# Reading a Nanobody Interface, One Mutation at a Time

The target is the IL-18 binding protein from Cervidpoxvirus, possibly a single domain of it: MIKGILIFSIIYFTAVYGKNDCVKKRDLVIHVPTKQTEETILECRGTTYFKQYGYVYWIIGDNMLVNQADKNHYSENLQIPTKKTDCYNLPEAYLTLKNITEEMKHTKISCVLVDLKTPLKETIILQNIWDCFNTSSYSLP

The starting binder is a nanobody, numbered here sequentially from its first residue: EVQLVESGGGLVQAGESLRLSCAASGSGVILGIVGWYRQPPGKQREGVAAIFLNDRTYYAESVKGRFAISKANAKNTVYLQMNSLRPEDTAVYYCKVINHLGAYWGQGTQVTVSS

Computed backbone of the complex, before any changes:
């Protein structure tokens, strides 16, 4: 049994909250399906304590919005309602990939959380993620 | 880098209107969140209005119903239509853009409303 440990030090403090005792948390996560399908849907989920100012959006390559990209390959639902909790705004955005080419698999895809602080950005390359799942079945811990 | 240039300020009488423009340029220009802020004489800078990439808008209570924020994505430009201006609207008006590259401010445009 091979044990590879990647320690990502996201230490978050779990506390009992009153309505006025919210922890100031900002986070951004991209979910990529483990295998390619005819319509592959990427999920971006943000967390921000700015209840009225949180939004996430997708970037293709370095600077291209989804509505500027080839619509035969990329689409985005801009009308997904923003979820909220007592402490947080939880914006979500979904990117649909169709007819995925080799070029697309090596293109950077980023999701960006914008609120009233410095933006958060997460970036993926599909080939890197899918190589992890489609080869000798090694997985990172 | 994003560069922001405000324009459209000036001297007007109370009750009149002005339209401010914020033109964004540079590489990677995406108007993720665009906000208008103002700094009245001798006071701290305060938020006025904001527009998101999805066209959702927000307004300070003091300007609701009088001010309208809009954008022209093809021109990378955001507007602030200011109607029924009051002397207390006198300030330097700034735009701010927040996107995947960071947060950027313009240099401001003066609006003066005489009674």

Both the complexes and the binding outcomes in these notes are computed from models of target and binder, not measured, so whether any of these designs really binds is unknown.

## Step 1: N99K

The N99K variant's affinity for the target is predicted to decrease by a large margin. The parent stays as it was.

Binder residue N99 sits in CDR3. In the parent it makes only slight contact with the target's Y57, V112, V114 and P119. With K99 in its place, the model no longer settles on a reliable placement for this residue. A likely reason is that lysine brings a long, charged side chain to a mostly nonpolar patch, which offers its charge little compensation.

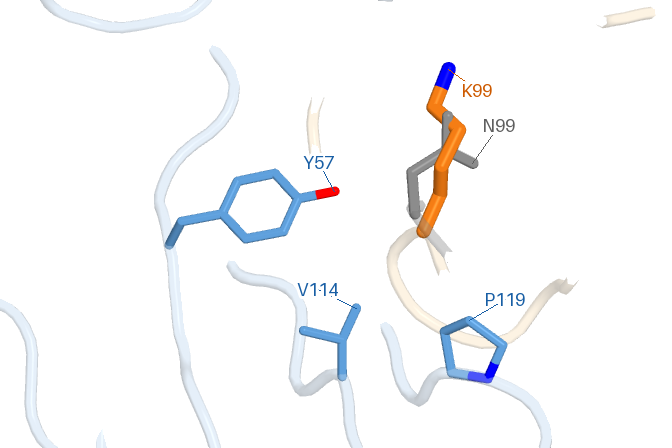
Close-up of N99K, the variant laid onto the earlier design's pose, with the old side chain gray, the new one orange and target residues Y57, V114 and P119 blue. Here and below, any dashes link polar atoms that lie close in one sampled model; the description keeps to bonds found in a majority of the models.

## Step 2: G28H + Y58S

Evaluated here is G28H + Y58S, and this binder is predicted to bind more weakly than the parent. Neither mutation is kept.

G28, in CDR1, only grazes the target's N63. Y58, in CDR2, does more: its side chain hydrogen-bonds to the backbone of target Q52 and packs against Q52 and Y53. Neither H28 nor S58 is placed with confidence in the variant. Serine is much smaller than tyrosine and lacks its ring, so it probably cannot cover the same surface. The two mutations come together, though, and the loss cannot be assigned to either one.

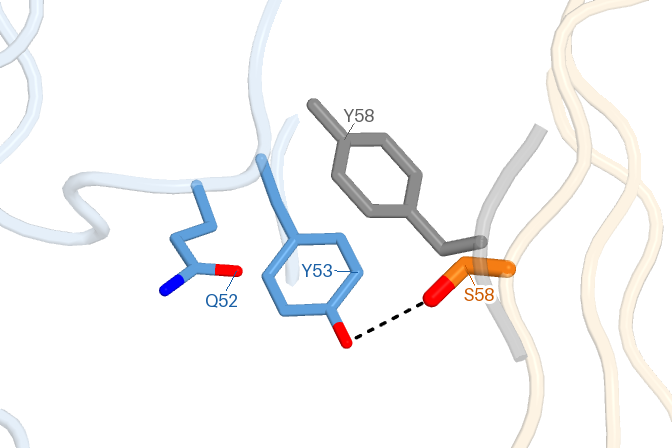
Close-up of Y58S, with target residues Q52 and Y53.

## Step 3: I98V

Next to the parent, the I98V variant is predicted to bind the target worse. The parent keeps I98.

I98 is a CDR3 residue that packs against the target's V114, L116 and P119, a nonpolar cluster. Valine is also nonpolar but has one carbon fewer. The model gives V98 no dependable position, so its contacts cannot be compared directly. The smaller side chain may simply fill less of the space beside the cluster.

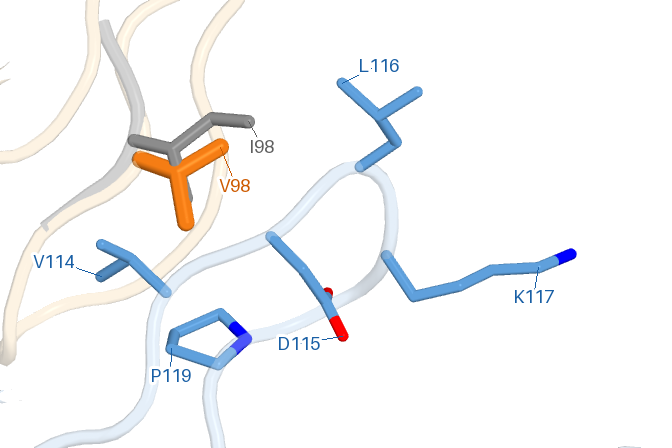
Close-up of I98V, with target residues V114, D115, L116, K117 and P119.

## Step 4: I33L

Mutation: I33L. Predicted binding call: improved relative to the parent. L33 is carried forward.

Position 33 is in CDR1, and its isoleucine packs on the target's V114. Leucine packs on the same residue. The two side chains have the same number of carbons and differ only in where they branch, so the listed contacts do not explain the gain. Leucine's shape may suit this spot better, but that is an inference. The useful point is that a mutation can matter in the predictions without changing which residues touch.

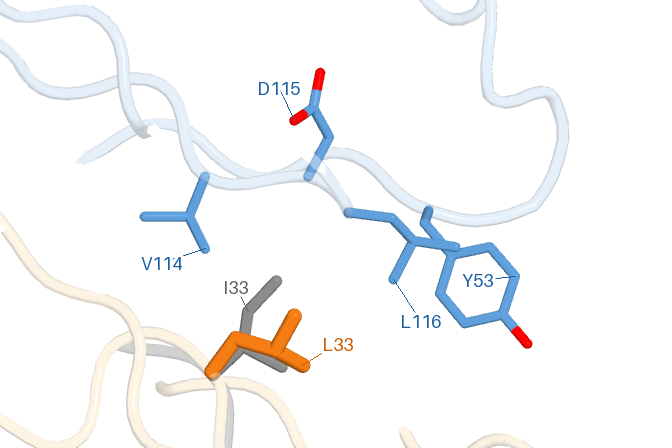
Close-up of I33L, with target residues Y53, V114, D115 and L116.

## Step 5: I98V

The model says I98V weakens the interface with the target, this time in a parent that carries L33. The parent is unchanged.

This repeats the mutation of step 3 in a new background. Here I98 packs on the target's V114 and P119, and V98, now placed with confidence, packs on the same two residues. The contact partners therefore do not account for the loss. Valine's smaller nonpolar surface remains a plausible reason, and the prediction points the same way in both backgrounds.

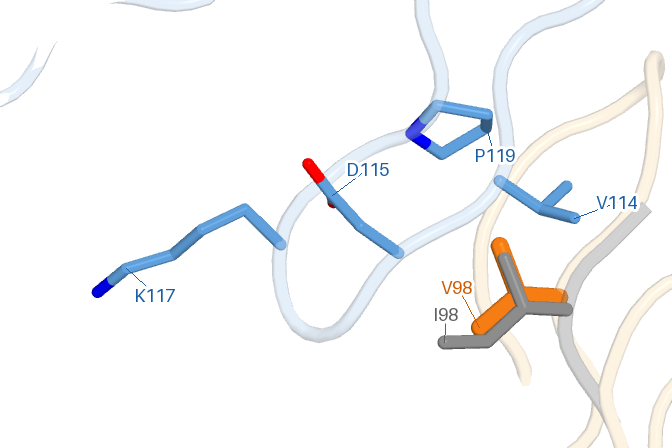
Close-up of I98V, with target residues V114, D115, K117 and P119.

## Step 6: H100V

It is the H100V variant whose binding is assessed here, and that binding is predicted to be far weaker than the parent's. H100 stays.

H100, in CDR3, has several roles at once. Its backbone hydrogen-bonds to the target's Y57, while its side chain hydrogen-bonds to N63 and to the backbone of D62. It also packs on I59 and V112. V100 has no reliable modeled placement. Valine's side chain is nonpolar and cannot form hydrogen bonds, so losing the links to D62 and N63 is a likely part of the cost.

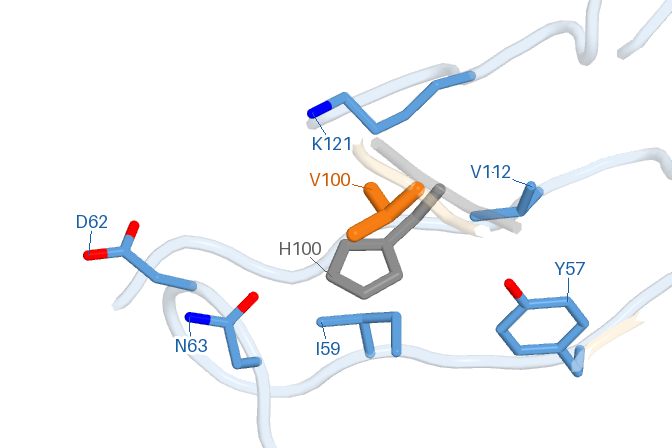
Close-up of H100V, the variant laid onto the earlier design's pose, with target residues Y57, I59, D62, N63, V112 and K121.

## Step 7: H100V + L101T

The H100V + L101T variant's affinity is predicted to decrease greatly. Neither mutation enters the parent.

H100V returns, now with a change at its CDR3 neighbor. L101 touches the target's N63 only lightly in the parent. The model is unsure of both V100 and T101. Since H100V alone already gives a large predicted loss, the most that can be said is that L101T does not rescue it. What L101T would do alone remains unknown.

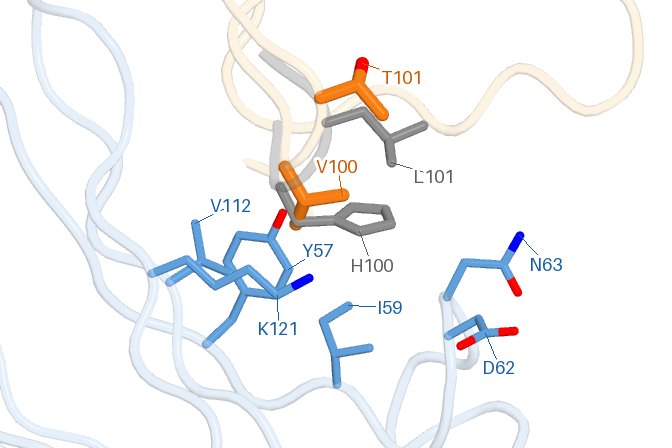
Close-up of H100V + L101T, with target residues Y57, I59, D62, N63, V112 and K121.

## Step 8: G32V + Y58W

Evaluated here is G32V + Y58W, and this binder is predicted to bind more strongly than the parent. Both mutations are carried forward, alongside L33.

G32, in CDR1, has no side chain beyond a hydrogen and makes only light contact with the target's Y57 and V114. V32 packs on Y55, Y57 and V114. At position 58, tryptophan keeps the packing on Q52 and Y53 but loses tyrosine's hydrogen bond to the backbone of Q52. Contacts also shift elsewhere: H100 gains a hydrogen bond to Y57 and gives up the one to D62's backbone. The new nonpolar contacts of V32 are a reasonable source of the gain, but the pair was tested together, so the credit is not settled.

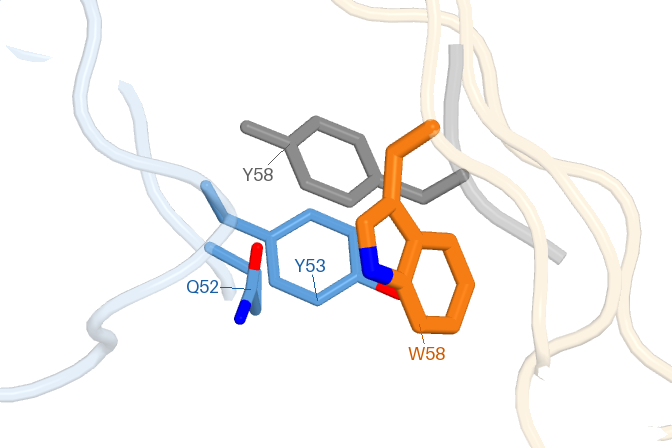
Close-up of Y58W, with target residues Q52 and Y53.

## Step 9: W58N

Next to the parent, the W58N variant is predicted to bind the target better. N58 replaces W58 in the parent, which keeps V32 and L33.

W58 packs on the target's Q52 and Y53. N58 packs only on Y53, but its side chain hydrogen-bonds to the backbone of Q52, restoring a link that tyrosine made in the starting design. Some contacts disappear elsewhere, including a hydrogen bond from R56 to the backbone of G54. The gain despite less packing suggests that a polar side chain able to reach Q52's backbone suits this spot better than a large, mostly nonpolar one.

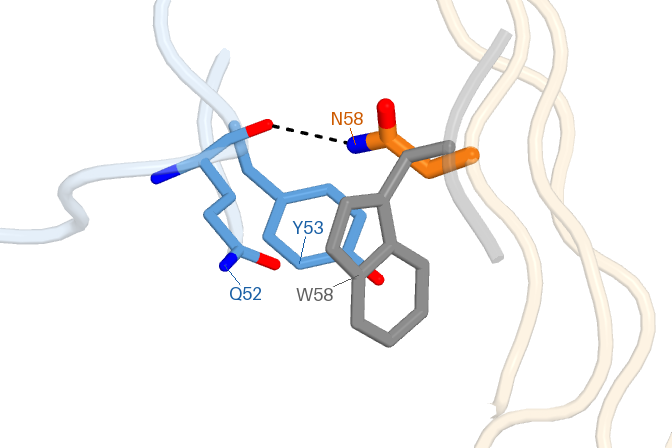
Close-up of W58N, with target residues Q52 and Y53.

## Step 10: L53H

Mutation: L53H. Predicted binding call: greatly weakened relative to the parent. L53 stays.

L53, in CDR2, packs on the target's Y55, Y57 and L65. H53 keeps only a slight contact with Y57. The neighbors suffer too, as V32 and N54 both lose their packing on Y55. New contacts to N63 from G28 and I30 do not make up for this. Histidine is more polar than leucine, which probably makes it a poor partner for this greasy, aromatic surface.

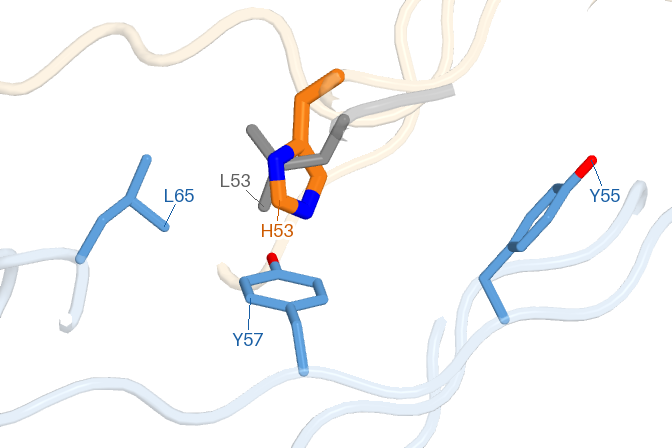
Close-up of L53H, with target residues Y55, Y57 and L65.

## Step 11: I98Q

The model says I98Q leaves the strength of the interface about the same. With no clear gain, the parent keeps I98.

Here I98 packs on the target's V114, L116 and P119. Q98 gives up that packing, and its side chain instead hydrogen-bonds to the backbones of D115 and K117. One kind of contact seems to pay for the other. Set beside the two I98V results, this suggests that position 98 can accept a polar side chain if it finds hydrogen bonds, whereas valine shrinks the nonpolar surface and offers nothing in return.

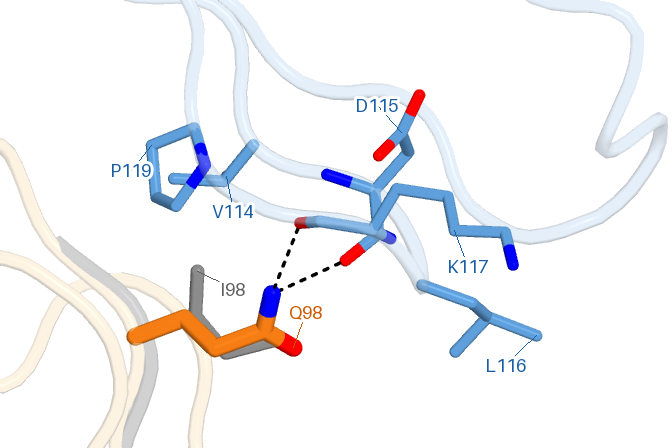
Close-up of I98Q, with target residues V114, D115, L116, K117 and P119.

## Step 12: L33I + N54F

It is the L33I + N54F variant whose binding is assessed here, and that binding is predicted to be far weaker than the parent's. Both mutations are dropped.

L33 now packs on the target's D115 as well as V114. N54, in CDR2, packs on Y55 and L78, and its side chain hydrogen-bonds to the backbone of L78. Neither replacement is confidently placed. Phenylalanine's side chain cannot form that hydrogen bond, and it is much bulkier, so N54F may well contribute. L33I also undoes the change that helped in step 4, and the two effects are not separated.

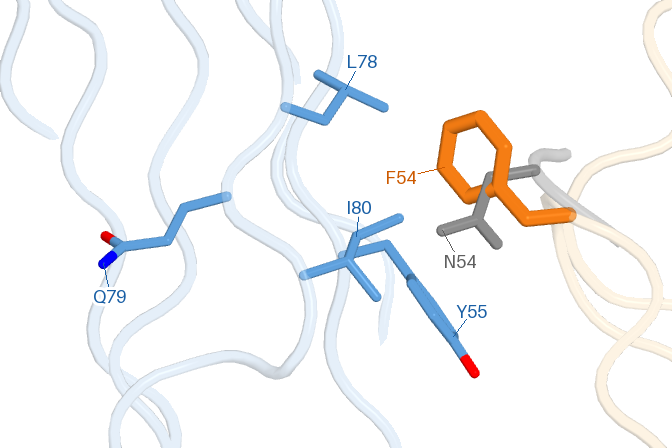
Close-up of N54F, with target residues Y55, L78, Q79 and I80.

## Step 13: V32G + L33I

The V32G + L33I variant's affinity is predicted to decrease by a large margin. The parent keeps V32 and L33.

V32 packs on the target's Y55, Y57 and V114, and G32 holds no lasting contact with the target. I33, by contrast, packs on V114 and D115 just as L33 does. The visible loss is therefore at position 32, where glycine has no side chain to offer the tyrosines. Still, L33I may add to the damage, since leucine was preferred there in step 4.

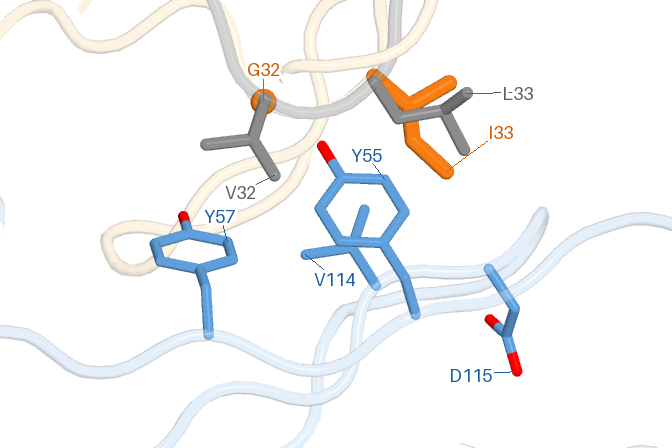
Close-up of V32G + L33I, with target residues Y55, Y57, V114 and D115.

## Step 14: F52L + A103D

Evaluated here is F52L + A103D, and this binder is predicted to bind more weakly than the parent. Neither mutation is kept.

F52, in CDR2, packs on the target's Y53 and Y55, while L52 packs on Y55 alone. In CDR3, neither A103 nor D103 holds a stable contact with the target. The lost packing on Y53 is a plausible cause, as leucine is smaller and not aromatic. An effect of the new negative charge at 103 cannot be excluded.

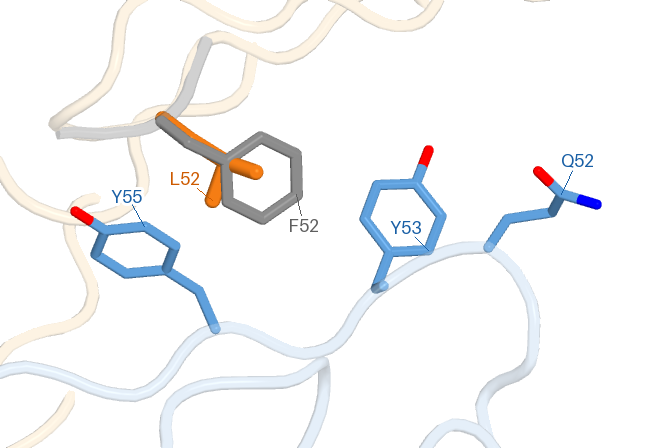
Close-up of F52L, with target residues Q52, Y53 and Y55.

## Step 15: A103Y

Next to the parent, the A103Y variant is predicted to bind the target about equally well. The parent keeps A103.

A103 has no stable contact with the target, whereas Y103 packs on T118. An added contact thus brings no clear predicted benefit. It may lie at the edge of the interface, where extra packing counts for little.

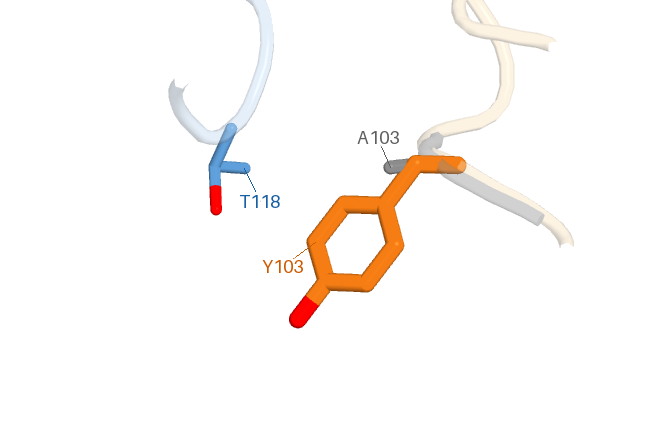
Close-up of A103Y, with target residue T118.

## The final design

The best design overall is the parent from step 9, which carries G32V, I33L and Y58N relative to the start. Its predicted binding is far stronger than the starting design's, and its interface is modeled with confidence: EVQLVESGGGLVQAGESLRLSCAASGSGVILVLVGWYRQPPGKQREGVAAIFLNDRTNYAESVKGRFAISKANAKNTVYLQMNSLRPEDTAVYYCKVINHLGAYWGQGTQVTVSS

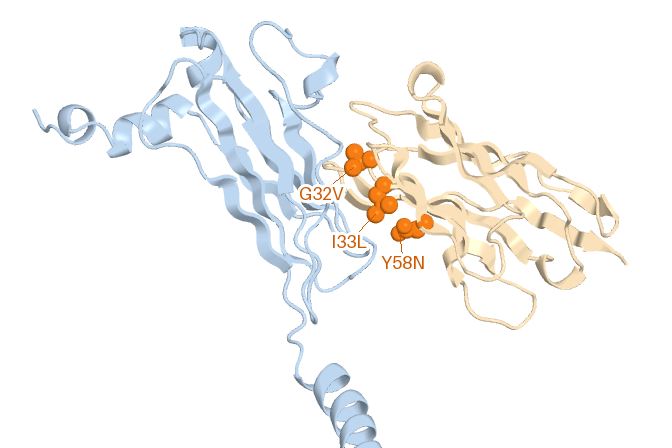
The whole final complex, with the target pale blue, the binder pale orange and the side chains that differ from the start shown as orange spheres.

## What this target wants from a binder

The predictions favor a mostly nonpolar binding surface with a few well-placed hydrogen bonds. The target's Y53, Y55 and Y57, together with L65 and V114, call for greasy or aromatic partners. L53 is the clearest case, since histidine there costs a great deal. F52 and V32 appear to serve the same surface, though their mutations were only tested in pairs. At position 33, leucine is favored over isoleucine, for reasons the contacts do not show.

Polar side chains are favored where they meet a specific partner. H100 reaches Y57 and N63 while packing on I59 and V112, and valine is a poor substitute. N58 bonds to the backbone of Q52 and is preferred to tryptophan. N54 bonds to the backbone of L78 and seems worth keeping, though N54F was never tested alone.

Position 98 wants either isoleucine's nonpolar bulk or a side chain such as glutamine that can hydrogen-bond to the nearby backbone; valine is weaker in both backgrounds. The predictions also advise against lysine at position 99, and suggest that filling position 103 with tyrosine gains little. Positions 28 and 101 stay open, because each was changed only alongside another residue.